# Side-chain swaps in a minibinder against a PTS EIIA protein

The target was a PTS EIIA type-2 domain-containing protein from Coriobacteriales.

Target sequence: MGDFVKADDVFVNEHATSREEVLRFISEQAQAKGISNNADATYEAFMAREGMGETGMTDGFAVPHAKDASIVNAGVIVFKNDTTLDWPSFDEKPVDVAIALLVPDGEAGTTHIQLLSKTAVLLMKDEFKALVHGTDDKQKIADAINAGIEA

Starting binder sequence: RGRILRAMYEEVRGEVEDGDEYLRRIERFIRRLEREIENDEERKQIAFIKFMFSILLYFKGDIEAFARVLREALLAVEQ

The predicted pose of the binder on its target:
Amino acid sequence: MGDFVKADDVFVNEHATSREEVLRFISEQAQAKGISNNADATYEAFMAREGMGETGMTDGFAVPHAKDASIVNAGVIVFKNDTTLDWPSFDEKPVDVAIALLVPDGEAGTTHIQLLSKTAVLLMKDEFKALVHGTDDKQKIADAINAGIEA
Amino acid sequence: RGRILRAMYEEVRGEVEDGDEYLRRIERFIRRLEREIENDEERKQIAFIKFMFSILLYFKGDIEAFARVLREALLAVEQ
């Protein structure tokens, strides 16, 4: 399965000014793509999760995530901003890349759990993080994610 | 330096028939790594692994375990 993430799921050179703006944009894209049937509800689900603790990781990456009834298909949306944003993070550094994970309110399938675990390993790799920071090529970013999951 | 990453890669790519069993396997793996921490870099890597594991627990709907593991991850990076 070489199409877990498509180039159209990757947004680069964006001009967001806050975490909230990023999550609003992602929620609207999720609705436009059929991942969600209600962008406002999906946004509220992201924000509810943000209230439970940090989603920023290390080196400018965050993994916002939402599980909600408004989400009708599992999905991943990648958002790369042109500047760093104030985003509560484990290393207390600002964030310029968000890799958002969206899952329906029903039980997450075993396949989704494994795909998320493989994504976690990928996010630990310095060379992957450097690739994402070093390119605005949506397809190259999508290919790197898909290749890392298949490996 | 790369031993945590390689170990995690091997752990996550195994066959999965049962999501609950998979999560228990990952948790046992994390507890093993904690006993074997060799330096600050590994401690931070394990904290990140716990963060990602909390996301899996969140998606499974186990909110109590999610909150506990997320808090563990945060405390681990503050050392």

All structures and binding outcomes described here were predicted by computation, not measured.

## Val16Gln and Phe51Tyr

Binder loop residue Val16 lay against target Thr110 and Gln114, while Phe51 in helix 3 touched target Thr55, Met57, Val63 and Phe90. The Val16Gln/Phe51Tyr variant was predicted to bind worse than the starting design, which was retained. Tyr51 hydrogen-bonded to the target's Thr55 backbone but left Val63, and Gln16 only grazed its neighbours. The added bond may not have repaid the lost packing.

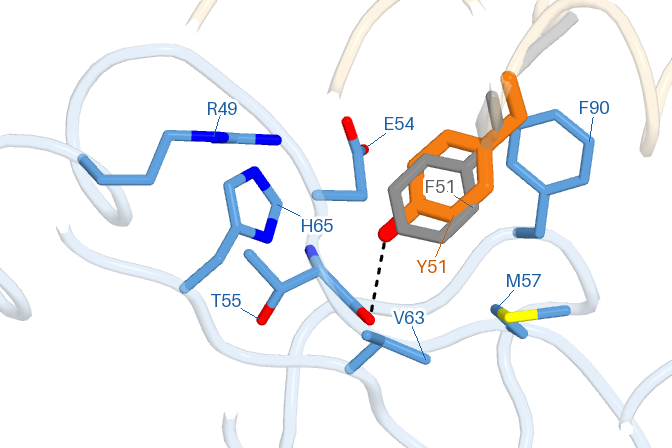
Phe51Tyr, with the old side chain gray, the new one orange, and target residues including Thr55, Met57 and Phe90 blue. Here and below, any dashes link polar atoms that lie close in one sampled model; the text goes by what most predictions agree on, which may be fewer bonds.

## Ile49Asp and Phe59Thr

In binder helix 3, Ile49 touched target Met124, while Phe59 met target His65, Lys67, Leu101, Val103 and Leu116. Ile49Asp with Phe59Thr amounted to a large loss for predicted binding and was discarded. The binder could not be placed reliably, so contacts offered no explanation, although burying a charge beside methionine is generally costly.

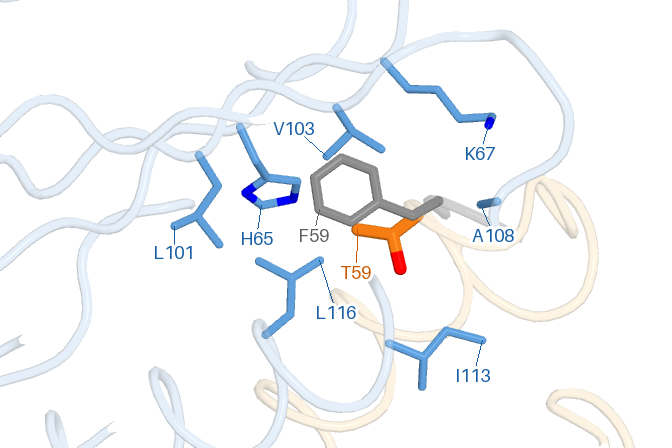
Phe59Thr with target His65, Lys67, Val103 and Leu116.

## Ile55Leu and Leu56Ile

Also in helix 3, Ile55 contacted target Val63 and His65, and Leu56 contacted target Ile113 and Leu116. In the predictions, Ile55Leu/Leu56Ile performed worse than the starting design and was dropped. Ile56 kept its partners, but both Leu55 and binder Phe51 lost target Val63. Since these swaps only moved side-chain branches, shape probably mattered.

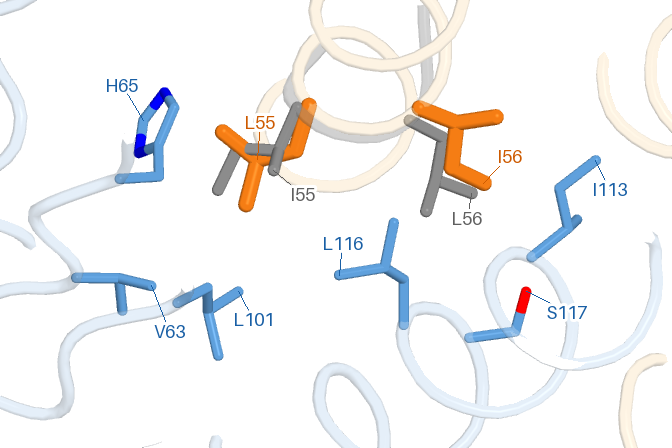
Ile55Leu and Leu56Ile with target Val63, His65, Ile113 and Leu116.

## Tyr9Glu and Phe59Ala

Tyr9 in binder helix 1 hydrogen-bonded to the target's Ala151 backbone, and the Phe59 ring covered the patch around target Val103. The Tyr9Glu/Phe59Ala variant was predicted to bind better and became the best design so far. Glu9 formed a salt bridge with target Lys125 and touched Val121. Ala59 gave up most of the ring's packing but retained target Val103 and a backbone hydrogen bond to Lys67. The charge pair may have helped, though neither swap was tested alone.

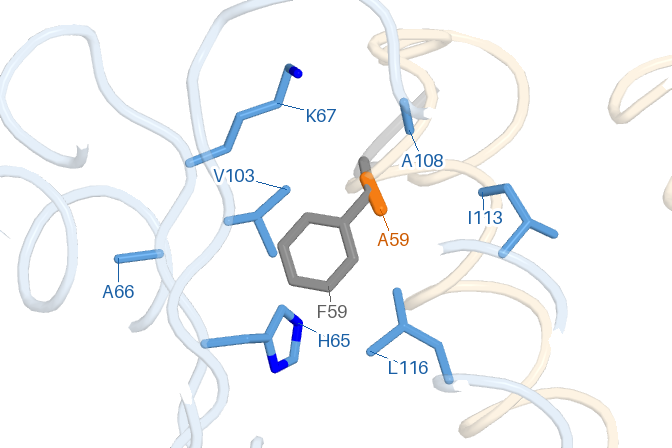
Phe59Ala with target His65, Lys67 and Val103.

## Met8Phe and Glu78Arg

Met8 in binder helix 1 only brushed target Val121, and Glu78 in helix 4 had no lasting partner. Met8Phe with Glu78Arg represented a gain for computed binding, and both were carried forward. Phe8 settled against target Val121, while Arg78 formed a salt bridge with target Glu54. Fuller hydrophobic contact and a positive charge facing an acidic loop could each have contributed.

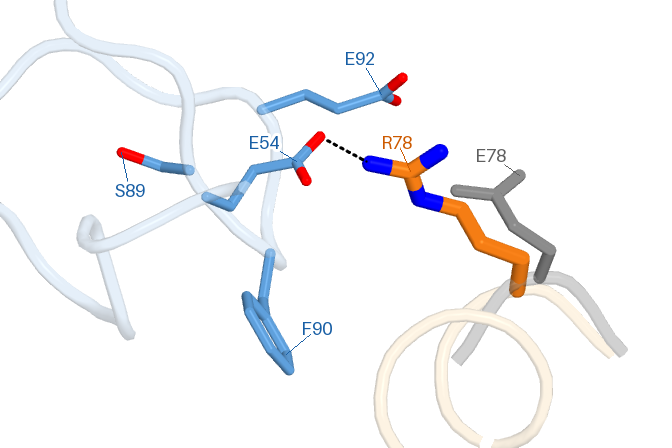
Glu78Arg with target Glu54, Ser89, Phe90 and Glu92.

## Ile55Leu and Arg78Leu

Binder Ile55 now touched target Val63, His65 and Leu101, and Arg78 paired with target Glu54. As modelled, Ile55Leu/Arg78Leu performed worse than the best design so far and was set aside. Leu55 exchanged target Val63 for Leu116, and Leu78 found no stable contact. Losing the salt bridge was a plausible cost, though leucine may also have fitted position 55 less well.

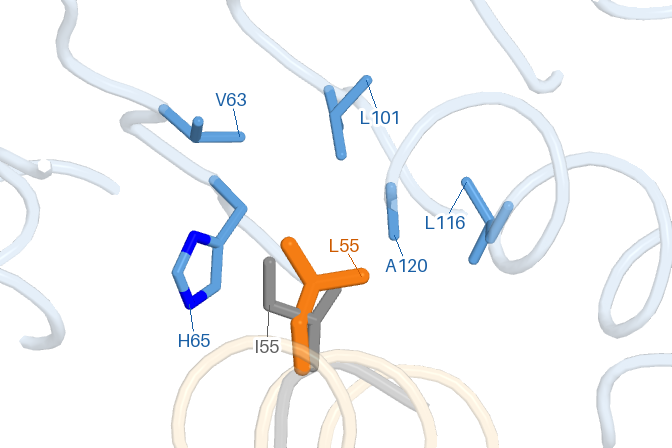
Ile55Leu with target Val63, His65, Leu101 and Leu116.

## Asp18Ser and Tyr58Arg

Binder loop residue Asp18 grazed target Thr110. Tyr58 in helix 3 rested on target Arg49, His65, Ala66 and Lys67, hydrogen-bonding to the Lys67 backbone. The Asp18Ser/Tyr58Arg variant was expected to bind worse and was not kept. The binder changed pose, Ser18 had no steady partner, and Arg58 lay near target Arg49, suggesting repulsion between positive charges.

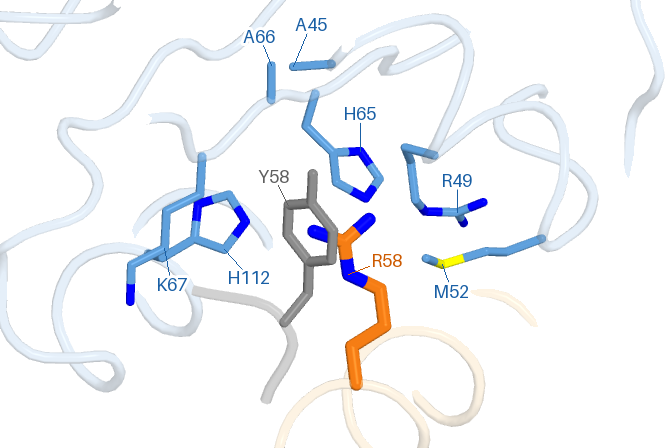
Tyr58Arg with target Arg49, His65 and Lys67.

## Leu23Val and Leu70Glu

Leu23 in binder helix 2 skimmed target Ile113, while Leu70 in helix 4 lay against target Gly53 and Phe90. Leu23Val with Leu70Glu was a loss for predicted binding, and neither was retained. Val23 remained marginal. Glu70 hydrogen-bonded to the backbone of target Glu54 but brought two negative charges together, which may have outweighed that bond.

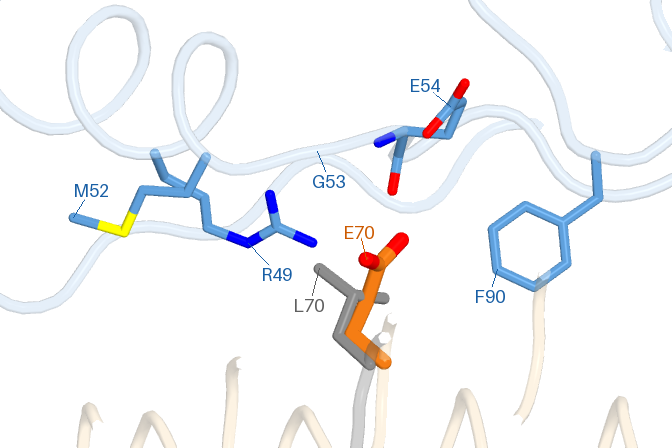
Leu70Glu with target Gly53, Glu54 and Phe90.

## Gly19Thr and Val77Pro

The backbone of Gly19 in binder helix 2 hydrogen-bonded to target Thr110, and Val77 in helix 4 touched target Phe90. Gly19Thr/Val77Pro was computed to perform worse than the best design so far and was dropped. Thr19 bonded to the target's Thr110 backbone and reached Ile113, but Pro77 and binder Phe48 both lost target Phe90. Proline, lacking a backbone amide hydrogen, may have disturbed the helix end.

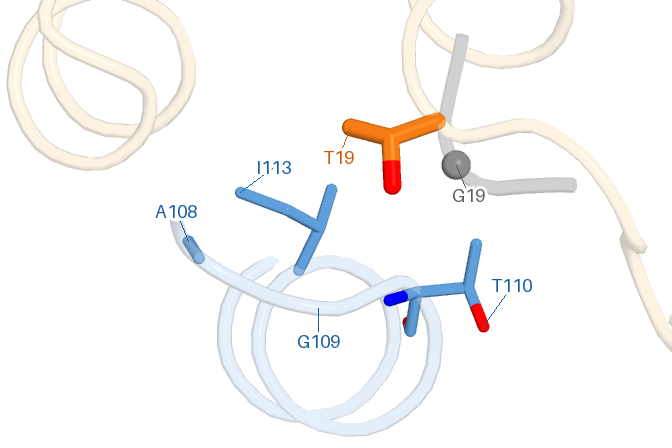
Gly19Thr with target Thr110 and Ile113.

## Tyr58Trp and Ala59Phe

Binder Tyr58 and Ala59 both hydrogen-bonded to target Lys67, with Ala59 also touching target Val103. The Tyr58Trp/Ala59Phe variant was predicted to bind worse and was discarded. Phe59 regained its original contacts, while Trp58 reached target Met52 but lost Ala66 and Lys67, including the hydrogen bond. Extra aromatic bulk apparently did not compensate.

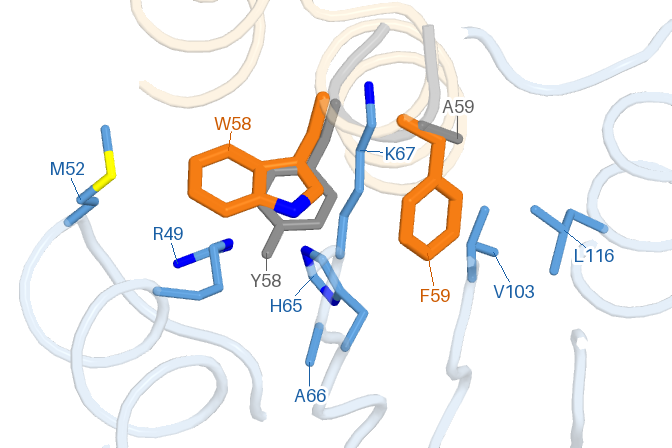
Tyr58Trp and Ala59Phe with target Arg49, His65, Lys67 and Val103.

## Tyr22Phe and Ile55Asp

Tyr22 in binder helix 2 touched target Ile113 and Gln114 and hydrogen-bonded to Ser117, while Ile55 sat against target Val63, His65 and Leu101. Tyr22Phe with Ile55Asp was a gain for modelled binding, giving the new best design so far. Phe22 still met target Ile113 and Ser117, without the hydrogen bond. Asp55 formed a salt bridge with target Arg49 and a hydrogen bond to His65. This seemingly hydrophobic site thus had polar partners within reach, which probably helped, although the swaps were not separated.

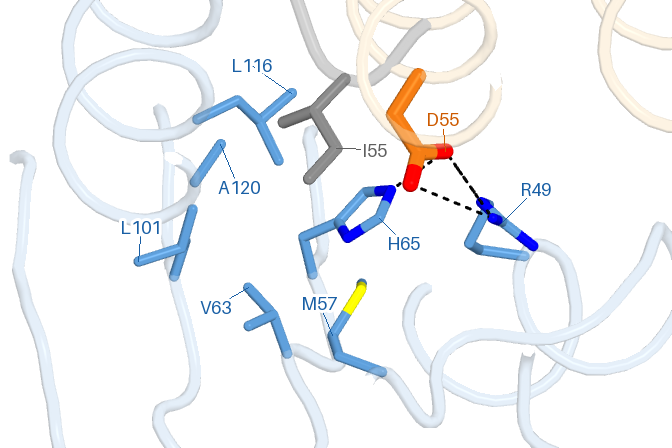
Ile55Asp with target Arg49, Val63, His65 and Leu116.

## Asp55Leu and Arg78Leu

Binder Asp55 engaged target Arg49 and His65, while Arg78 now paired with target Glu54 and Glu92 and bonded to the Ser89 backbone. In the predictions, Asp55Leu/Arg78Leu performed far worse than the best design so far and was rejected. Leu55 touched target Met57, His65 and Leu116, whereas Leu78 was disengaged. Hydrophobic contact seemingly could not replace the salt bridges.

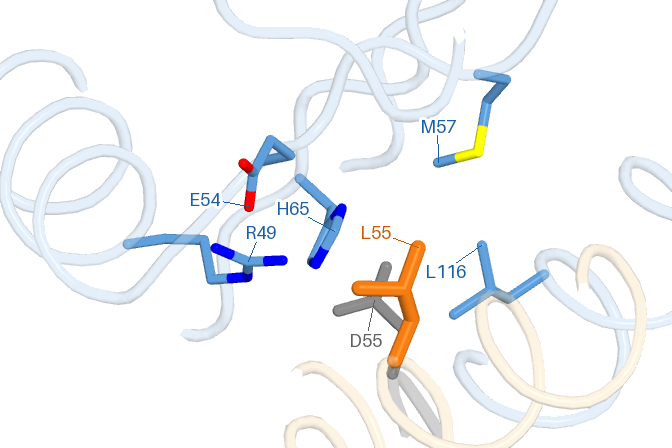
Asp55Leu with target Arg49, Met57, His65 and Leu116.

## Glu9Arg and Lys60Pro

Binder Glu9 paired with target Lys125, and Lys60 in helix 3 touched target Ile113 and hydrogen-bonded to the Ala108 backbone. The Glu9Arg/Lys60Pro variant was predicted to bind far worse and was not kept. The pose changed, and neither new residue held a contact. Charge reversal near target Lys125, helix distortion by proline, or both could have been responsible.

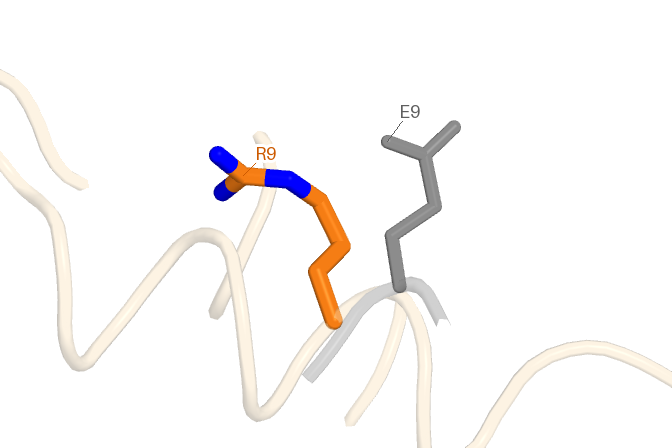
Glu9Arg, with the earlier binder overlaid on the variant's pose.

## Phe8Met and Met52Ile

Binder Phe8 now covered target Ala120, Val121 and Met124. The binder's own Met52, in helix 3, reached target Met57, Leu116 and Ala120. Phe8Met with Met52Ile amounted to a large loss for computed binding and was discarded. In an altered pose, Met8 had no stable partner and Ile52 retained only target Ala120. The shorter, branched isoleucine may have lacked reach, compounding the loss of the ring.

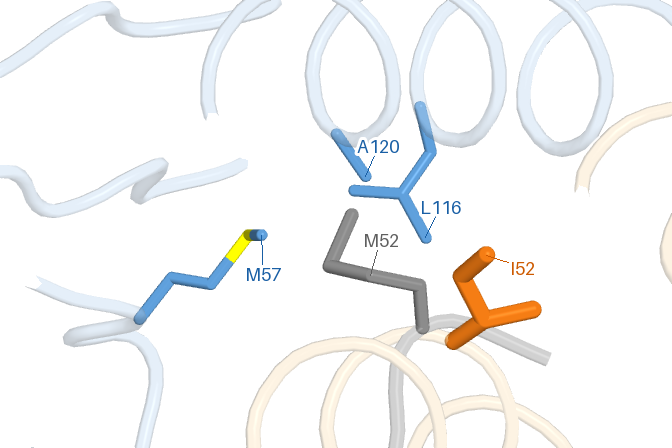
Binder Met52Ile with target Met57, Leu116 and Ala120.

## Phe8Met and Asp55Ile

Binder Phe8 lay on the target helix around Val121, and Asp55 held target Arg49 and His65. As modelled, Phe8Met/Asp55Ile performed worse than the best design so far and was dropped. The binder again sat differently, with Met8 disengaged and Ile55 against target Ile113 and Leu116. Both swaps restored starting residues, suggesting that at least one of Phe8 and Asp55 mattered.

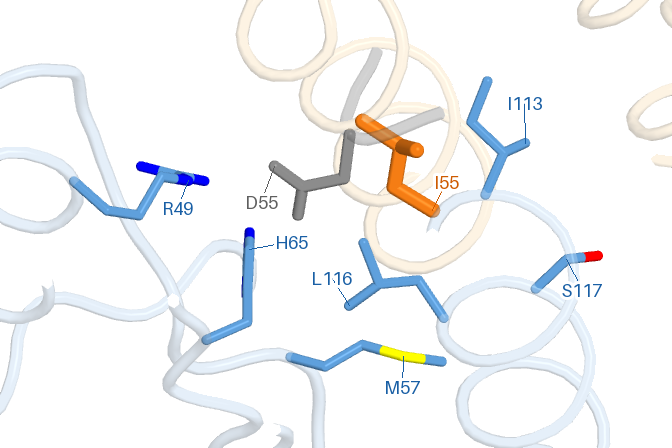
Asp55Ile with target Arg49, His65, Ile113 and Leu116.

## Glu17Phe and Gln45Met

Binder loop residue Glu17 brushed target Thr110, and Gln45 in helix 3 touched target Met124. The Glu17Phe/Gln45Met variant was predicted to bind about as well as the best design so far and did not replace it. Binder Arg1 gained a salt bridge with target Asp126, but both new side chains only grazed their partners, probably lying too near the rim to matter much.

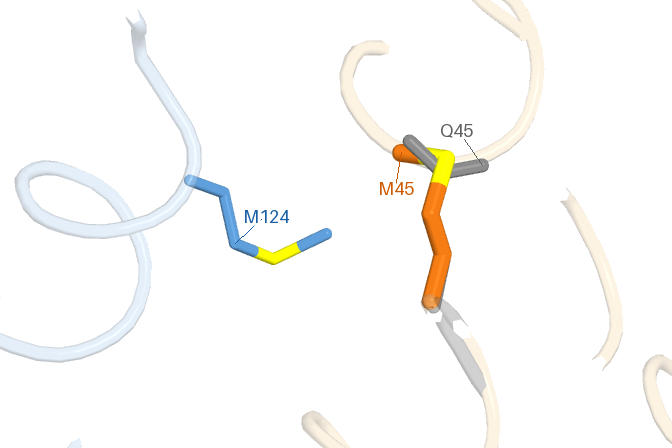
Gln45Met with target Met124.

## The final design and the target's preferences

The best design overall combined Met8Phe, Tyr9Glu, Tyr22Phe, Ile55Asp, Phe59Ala and Glu78Arg. It was predicted to bind far better than the start, with a confidently modelled interface.

Final binder sequence: RGRILRAFEEEVRGEVEDGDEFLRRIERFIRRLEREIENDEERKQIAFIKFMFSDLLYAKGDIEAFARVLREALLAVRQ

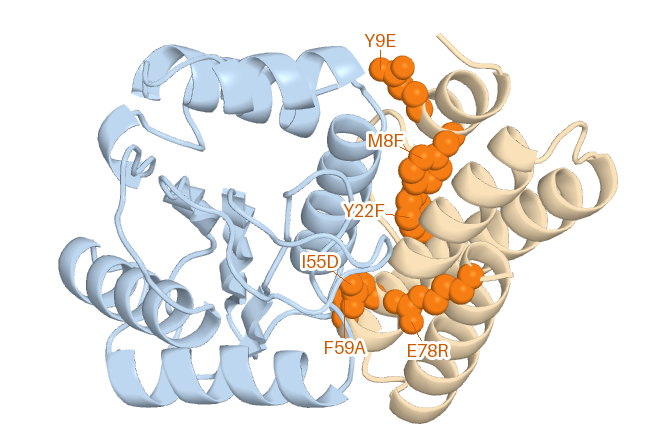
The final complex, with the target pale blue, the binder pale orange and side chains that differ from the start as orange spheres.

The predictions favored a hydrophobic centre, with binder Phe48, Phe51, Met52 and Leu56 spanning target Met57, Phe90, Ile113 and Leu116. Aromatic rings at binder positions 8, 22 and 58 and aliphatic side chains at 16, 49, 70, 74 and 77 extended it, while alanine sufficed at 59.

They also favored complementary charges: acids at binder positions 9 and 55 facing target Lys125 and Arg49, respectively, and arginine at 78 facing target Glu54 and Glu92. Because swaps came in pairs, individual preferences remained inferences. Disfavored designs included those placing like charges near target Arg49, Glu54 or Lys125, aspartate at binder position 49, leucine at 55, or proline at helical positions 60 or 77.